A phenylalanine, flanked in its helix by an arginine and a histidine, marked the site studied on an RNA polymerase sigma-70 factor of the sigma-E family from Geodermatophilaceae. The binder was a 77-residue helical miniprotein. All structures and effects on binding were predicted computationally, and none was measured.

Target sequence (possibly a single domain): MSVRAEDRDSFTAFVQEWSPPLMRVAFLLTGDRGLAEDLLQSSLEKVSRRWRHLADQQMAYGYVRRVMVNTHISWRRRRAVTEVLVDTWPDVAADDEPRPPRAGQALAALSHLPPRMRTAVVLRFHEGLTEAETAQAMGCSLGSVKSQASRGLARLREHLDPTPAPPRRSVTTTREDLP

Starting binder: MSELIERADRSIDNLVEYLKERGELNEKGYNLLFLYDYVFAEEDGDEVAKLIKEKLAKVFGLDPDEIEEKVKEFFEE

Backbone model:
Amino acid sequence: MSVRAEDRDSFTAFVQEWSPPLMRVAFLLTGDRGLAEDLLQSSLEKVSRRWRHLADQQMAYGYVRRVMVNTHISWRRRRAVTEVLVDTWPDVAADDEPRPPRAGQALAALSHLPPRMRTAVVLRFHEGLTEAETAQAMGCSLGSVKSQASRGLARLREHLDPTPAPPRRSVTTTREDLP
Amino acid sequence: MSELIERADRSIDNLVEYLKERGELNEKGYNLLFLYDYVFAEEDGDEVAKLIKEKLAKVFGLDPDEIEEKVKEFFEE
């Protein structure tokens, strides 16, 4: 089915306006520019097939974001299986590795979150969505969003704390923890 | 540009609201401010940093300069 010129122009204008913020979301979700580009491209291709049939094109950004979230969660599930079998690497010598730049530390910390926790954190605290809007985008309950965001932030804080483990510091010193 | 600032504004409100609901507008709130800087700011502009300071100063009833001092005191200085 050919796309009419008016529909193509409208879609192209949307992509020109909204790809930069959508790409940022994709990058935060995936942690890799190549994967983020693939995620955004795949999501836009899905949306383009329904573009002229969308009942409310005014909400197109949110729709693309929802497609992108669903696609990411699906890819992450499949990718986790593949990485266990093929792409699992040992860490680079972690005790000798220089600390990455701040942006790299944030992305590394996000990579430790399960896809749903990471998505909840990004939507709530980067995209500025309410809990209800986040639940709708993720296709889950409000309770699930509250739980995923809370657990996600707790894990990120543990990975990003630049000082010794504060309120949860054990009664044992760190040297005694290393034998 | 203004859209990026509006998203940052709402995102900070969401974080502040989250902290209020948990009773964590305190020293833990400063920890999550540090986390926000790590995860989302990507060091991309004085405008976002200024917005963060102004909003948190209002929440805590402090001068924006006091927010920087408290963050330094709590985390690294």

The phenylalanine, target Phe125, lay against binder helices 1 and 2. Each round introduced substitutions into the parent, meaning the best binder up to that point.

## Round 1

The variant carried p.Tyr18Phe + p.Glu21Leu + p.Glu43Asp. Binder Tyr18, in helix 1, had rested on target Phe125, Ser150 and Leu153, whereas Glu21 and Glu43 had no stable contacts. As a result of the substitutions, predicted affinity was lost. No reliable complex was obtained, and no single change could be blamed.

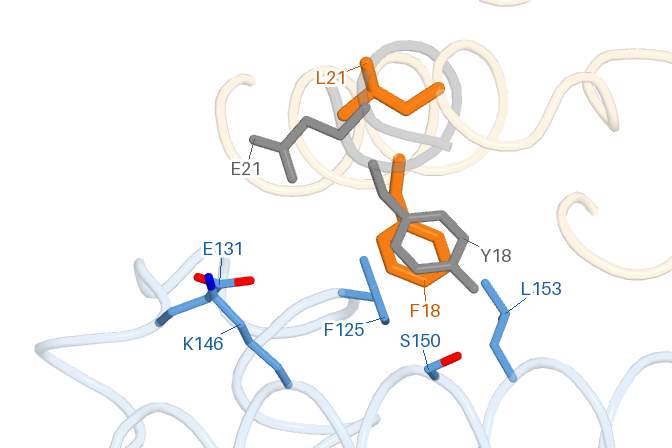
Substitutions p.Tyr18Phe + p.Glu21Leu near target Phe125, Ser150 and Leu153, with old side chains gray, new ones orange and target residues blue. Each close-up shows one of several predicted models, with close polar atoms joined by dashes; the text follows the consensus of the predictions, so the two can differ.

## Round 2

Next came p.Leu15Arg + p.Tyr38Met + p.Val39Phe. Binder Leu15 had packed against target Phe125 and Leu153; in helix 2, Tyr38 had met target Arg102, and Val39 had grazed target Ala106 and Leu160. Predicted affinity decreased relative to the parent, and the binding mode became uncertain. Placing a charge against hydrophobic residues at position 15 was a plausible cause, though not an isolated one.

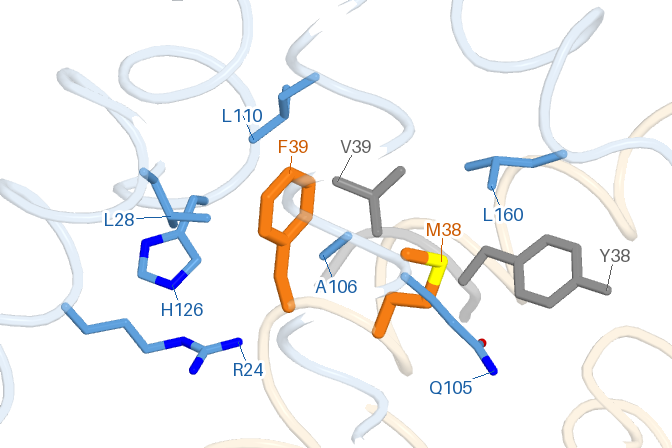
Substitutions p.Tyr38Met + p.Val39Phe with target Ala106, His126 and Leu160.

## Round 3

In p.Asn14Gln + p.Phe40Gln, both positions lay at the interface. Binder Asn14 had hydrogen-bonded to the target backbone at Arg124, Gly128 and Leu129, and Phe40 had contacted target Leu28 and His126. Next to the parent, the variant was predicted to bind worse. It could not be placed reliably. The longer amide may have overshot its backbone partners, or the aromatic packing may have been missed.

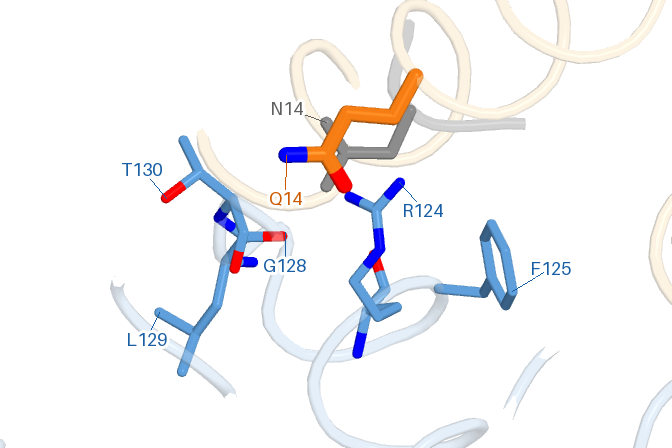
Substitution p.Asn14Gln, overlaid on the parent's pose, with target Arg124, Gly128 and Leu129.

## Round 4

The single substitution p.Phe34Met altered a helix 2 residue with no persistent target contact. Modelled affinity was lost as a result, and no dependable pose emerged. The contacts did not explain this, although the ring may have supported the binder's own fold.

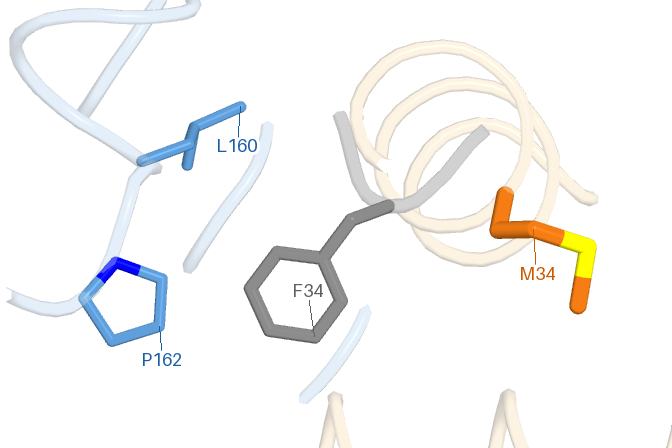
Substitution p.Phe34Met with target Leu160 and Pro162.

## Round 5

With p.Asn31Ser, another helix 2 residue lacking stable contacts was replaced. Predicted affinity increased relative to the parent. Binder Ser31 hydrogen-bonded to target Asp161, the pose shifted, and binder Asn14 gained a hydrogen bond to target Arg124. The smaller polar side chain probably let the helix settle more favorably. This variant became the parent.

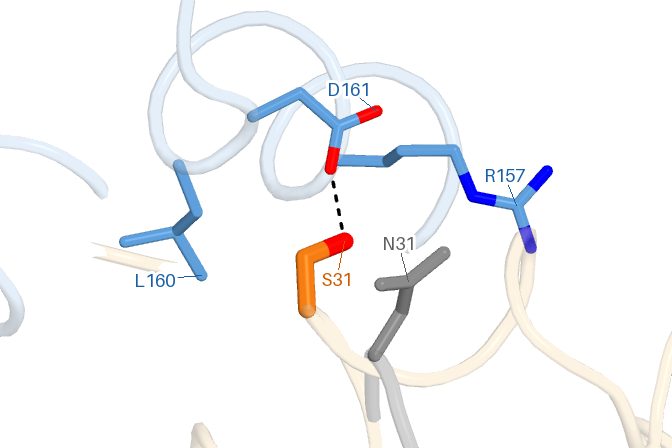
Substitution p.Asn31Ser with target Arg157, Leu160 and Asp161.

## Round 6

This round combined p.Arg7Gln + p.Glu27Met + p.Leu62Asn. Binder Arg7, in helix 1, had formed a salt bridge with target Glu127, hydrogen-bonded to target Tyr61 and packed on target His126. Binder Glu27 had lain near the like-charged target Glu176, and loop residue Leu62 had brushed target Pro179. The variant was predicted to bind far worse than the parent and had no reliable pose. Removal of the Arg7 charge was the likeliest contributor.

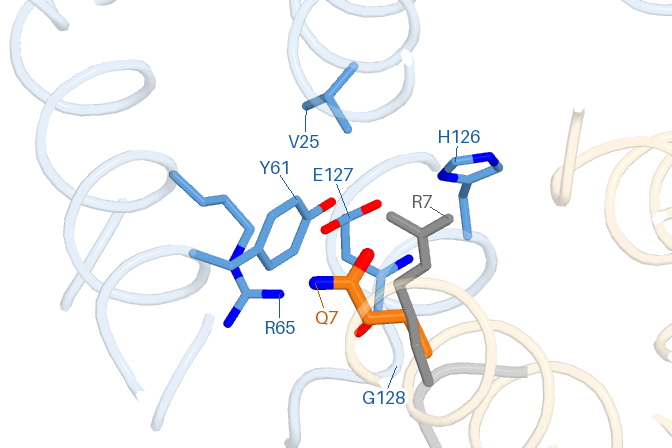
Substitution p.Arg7Gln, overlaid on the parent's pose, with target Tyr61, His126 and Glu127.

## Round 7

The substitutions were p.Asp37Glu + p.Phe40Glu + p.Leu62Tyr. Binder Asp37 had formed a salt bridge with target Arg102, Phe40 had rested on target His126, and Leu62 had skimmed target Pro179. Much predicted affinity was lost as a result.

In a shifted pose, binder Glu37 met target Ala106, Glu40 only grazed target Arg102, and Tyr62 had no stable partner. Binder Tyr30 and Phe34 reached target Arg157 and Leu110, respectively, but Leu32 left target Leu153 and Arg157, and Asn14 lost a hydrogen bond to target Arg124. Exchanging a packed ring for a carboxylate may have unseated helix 2.

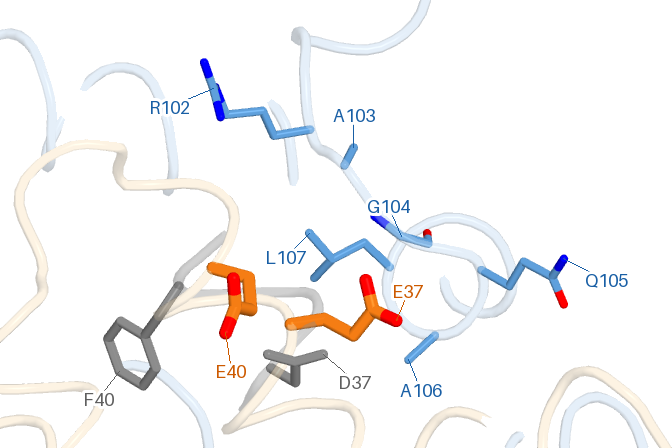
Substitutions p.Asp37Glu + p.Phe40Glu, with the parent overlaid on the new pose, near target Arg102 and Ala106.

## Round 8

In p.Leu19Glu + p.Ser31Arg, binder Leu19 had lightly touched target Arg157, and Ser31 had hydrogen-bonded to target Asp161. Computed affinity decreased relative to the parent. Nevertheless, Glu19 formed a salt bridge with target Arg157, while Arg31 bonded to the backbone of target Leu160 and packed on target Asp161 and Pro162. The shifted pose also added packing by binder Leu15 and Leu32. The contacts left the decline unexplained, though position 31 may have preferred a small residue.

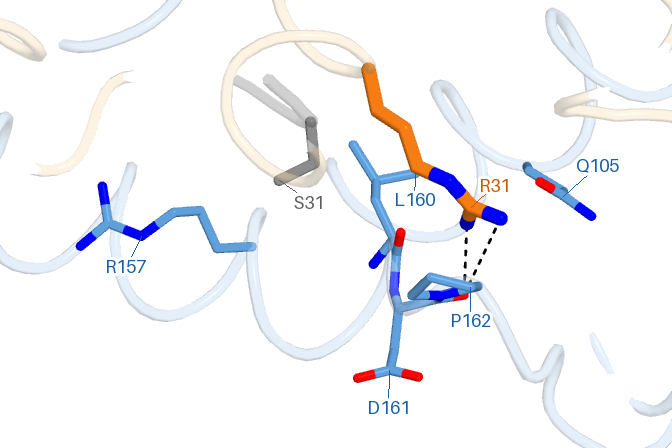
Substitution p.Ser31Arg with target Leu160, Asp161 and Pro162.

## Round 9

Helix 2 received p.Asp37Leu + p.Val39Ile. Binder Asp37 had paired with target Arg102, and Val39 had contacted target His126. The variant was predicted to bind about as well as the parent, which was retained. Neither new residue held a stable contact. As the pose moved, binder Leu4 met target Pro21, and Asn14 lost a hydrogen bond to target Arg124. The Asp37 salt bridge thus appeared dispensable.

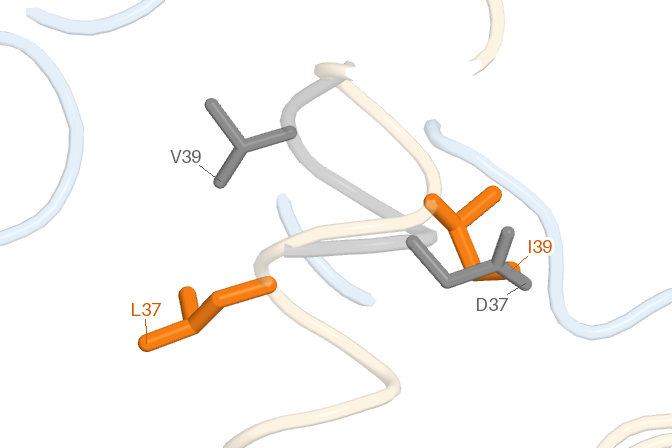
Substitutions p.Asp37Leu + p.Val39Ile, with the parent overlaid on the new pose and no target residue near enough to draw.

## Round 10

The substitution p.Asn14Asp altered the binder amide that had bonded to the backbone of target Arg124 and Leu129 and packed against target Phe125. As a result, a large share of predicted affinity was lost, and no credible pose remained. Aspartate matches asparagine in size but is charged and cannot donate side-chain hydrogen bonds. Together with round 3, this suggested that both the amide and its reach mattered.

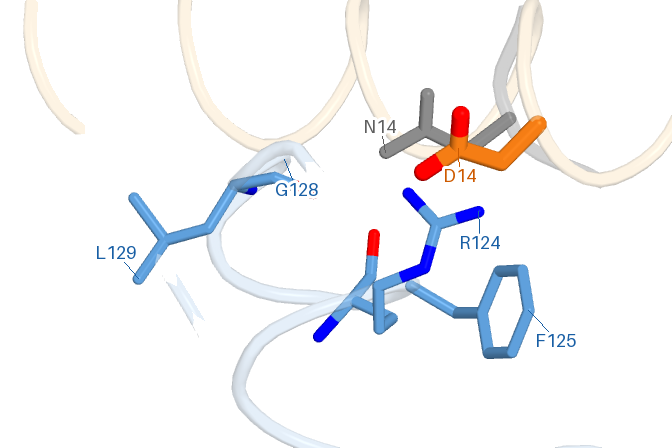
Substitution p.Asn14Asp, overlaid on the parent's pose, with target Arg124, Phe125 and Leu129.

## Round 11

The variant carried p.Tyr18Phe + p.Tyr36His. Binder Tyr18 had lain on target Ser150 and Leu153, and Tyr36 had just reached target Phe125. Predicted affinity roughly matched that of the parent, which was kept. Phe18 packed on target Phe125, Ala149, Ser150 and Leu153, while His36 had no stable partner. In the shifted pose, binder Ser11 lost its bonds to the target backbone and Asp37 lost its salt bridge. Broader ring packing may have offset these losses, and the Tyr18 hydroxyl seemed nonessential here.

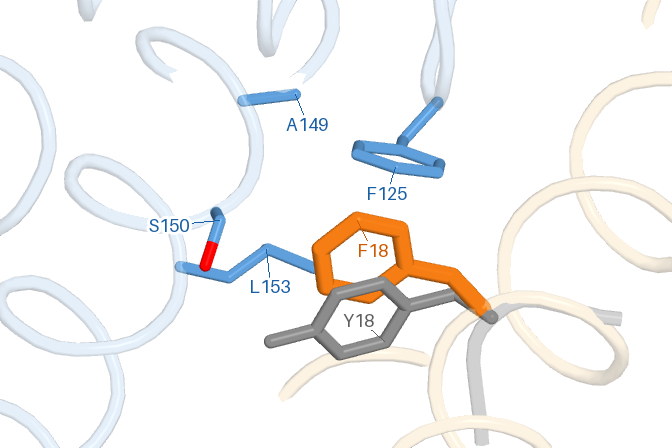
Substitution p.Tyr18Phe with target Phe125, Ala149, Ser150 and Leu153.

## Round 12

Opposite ends of the binder changed in p.Glu3Phe + p.Phe74Lys. Glu3, in helix 1, had touched target Trp18, and Phe74, in helix 4, had rested on target Pro162. Next to the parent, the variant was predicted to bind better. The pose shifted, with Phe3 packing on target Trp18, Gln58 and Tyr61, and Lys74 forming a salt bridge with target Asp161. Aromatic packing and charge pairing could each have helped. Both substitutions were carried forward.

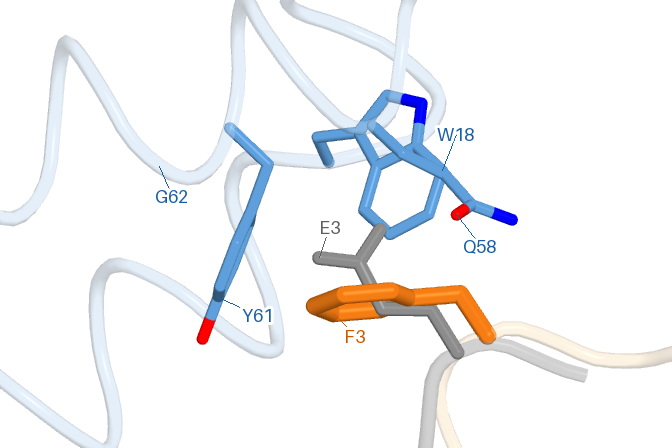
Substitution p.Glu3Phe with target Trp18, Gln58 and Tyr61.

## Round 13

This round tested p.Arg7Leu + p.Phe34Tyr + p.Val39Glu. Binder Arg7 had engaged target Tyr61, His126 and Glu127, Phe34 had packed on target Leu156 and Leu160, and Val39 had grazed target Arg24 and Phe125. Predicted affinity fell steeply as a result, and the complex could not be modelled reliably. As in round 6, the charge opposite target Glu127 was gone, but added polarity in helix 2 could also have contributed.

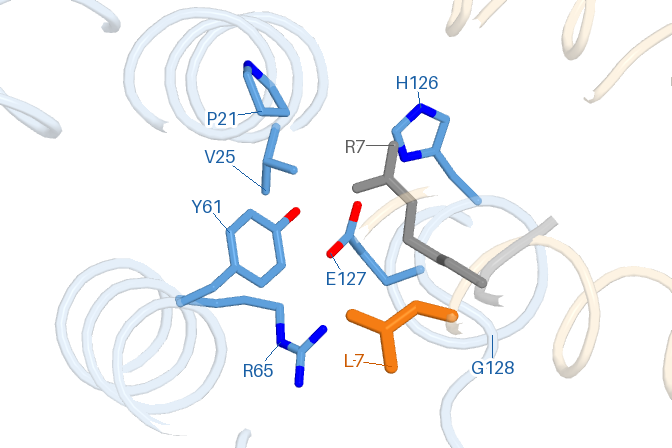
Substitution p.Arg7Leu, overlaid on the parent's pose, with target Tyr61, His126 and Glu127.

## Round 14

With p.Ser11Glu, the change fell on a helix 1 residue that had touched target Phe125 and bonded to the backbone of target His126 and Gly128. Modelled affinity decreased sharply relative to the parent, leaving no trustworthy pose. Because those bonds had lapsed at little apparent cost in round 11, the bulk and charge of glutamate against the target backbone were the likelier problem.

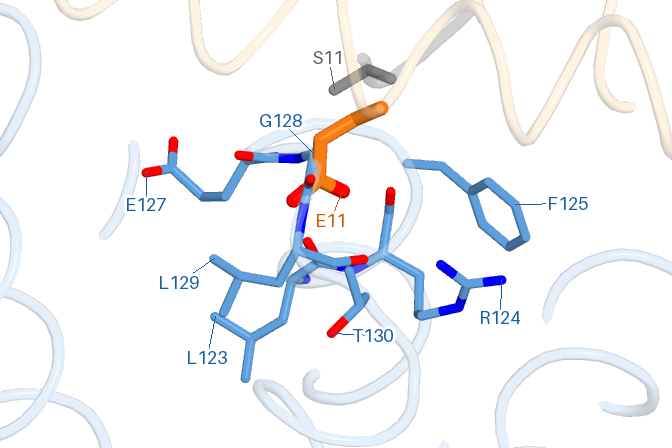
Substitution p.Ser11Glu, overlaid on the parent's pose, with target Phe125, Glu127 and Gly128.

## Round 15

The substitutions were p.Leu4Trp + p.Arg22Met + p.Asp37Tyr. Binder Leu4 and Arg22 had only brushed target Pro21 and Ser150, respectively, and Asp37 had paired with target Arg102. The variant was predicted to bind better than the parent and replaced it.

Trp4 packed on target Trp18, Pro21 and Tyr61, and a shift in pose brought binder Leu35 onto target Ala106. Met22 remained marginal, and Tyr37 had no stable contact. The broad indole ring offered the most evident explanation, although it was not tested alone.

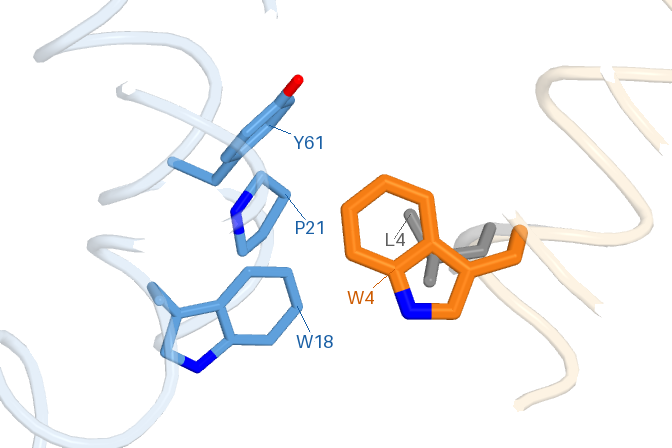
Substitution p.Leu4Trp with target Trp18, Pro21 and Tyr61.

## Round 16

In p.Phe40Trp + p.Glu43Gln, both original binder residues had packed on target His126. Glu43 had also hydrogen-bonded to it and formed a salt bridge with target Arg24. As a result of the pair, predicted affinity was lost. Trp40 still met target His126, and binder Tyr36 gained a bond to the backbone of target Phe125. Gln43 kept only packing and a backbone hydrogen bond with target Arg24. Losing the charge pair may have mattered, as may the larger ring.

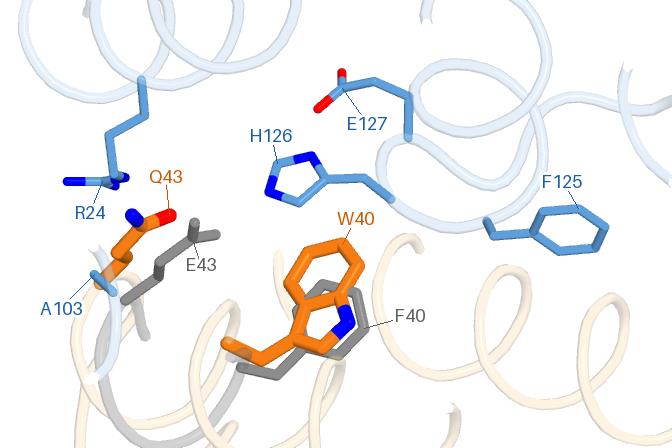
Substitutions p.Phe40Trp + p.Glu43Gln with target Arg24, Phe125 and His126.

## Round 17

The substitution p.Asn26Pro changed a binder loop residue with no lasting target contact. Predicted affinity decreased relative to the parent. Pro26 likewise had no stable partner, and binder Tyr18 gained packing on target Ala149. The contacts did not account for the decline; proline may have strained the loop.

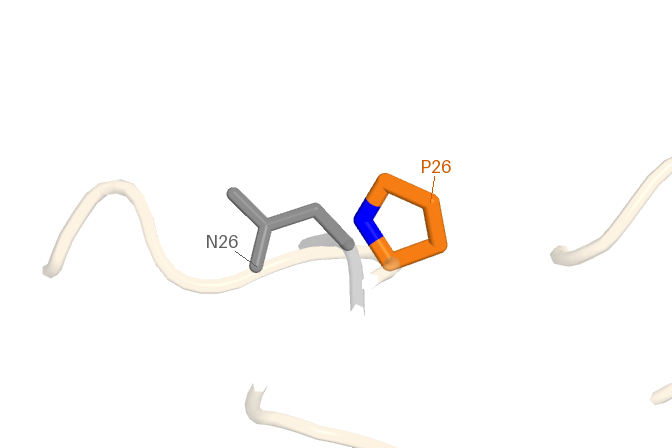
Substitution p.Asn26Pro, with no target residue near enough to draw.

## Final design and preferences of the target

The best design came from round 15 and carried p.Glu3Phe + p.Leu4Trp + p.Arg22Met + p.Asn31Ser + p.Asp37Tyr + p.Phe74Lys. It was predicted to bind far better than the starting binder, with a confidently modelled interface.

Final binder: MSFWIERADRSIDNLVEYLKEMGELNEKGYSLLFLYYYVFAEEDGDEVAKLIKEKLAKVFGLDPDEIEEKVKEKFEE

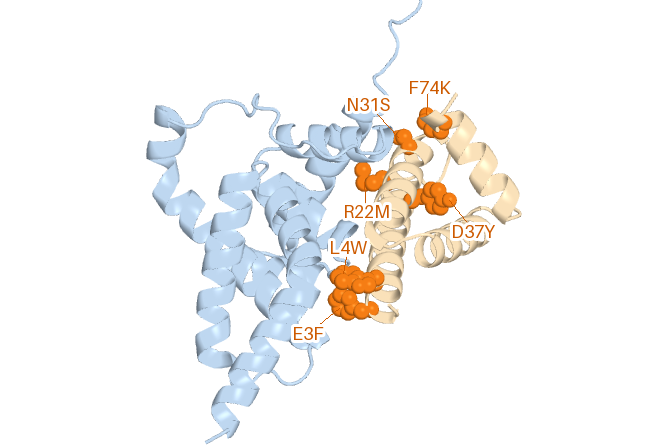
The final complex, with the target pale blue, the binder pale orange and side chains differing from the start as orange spheres.

The predictions favored small, neutral polar residues where helix 1 met the target backbone from Arg124 to Leu129, namely binder Ser11 and Asn14. Hydrophobic binder Leu15 and an aromatic ring at position 18 covered target Phe125 and Leu153. Evidence from combined substitutions supported aromatic residues at binder positions 3 and 4, against target Trp18 and Tyr61.

Along helix 2, the models favored a small serine at position 31, finally resting on target Leu160, and phenylalanine at positions 34 and 40. Binder Leu32 and Leu35 packed around target Leu156 but were never varied. The favored charges were binder Arg7, Glu43 and Lys74, facing target Glu127, Arg24 and Asp161, respectively, although none was tested alone. Binder position 37 did not need its charge.

The predictions most clearly disfavored acidic residues at binder positions 11 and 14. They also argued against methionine at 34 and proline at 26 and, less directly, against removing the charge at 7 or introducing one at 15 or 40.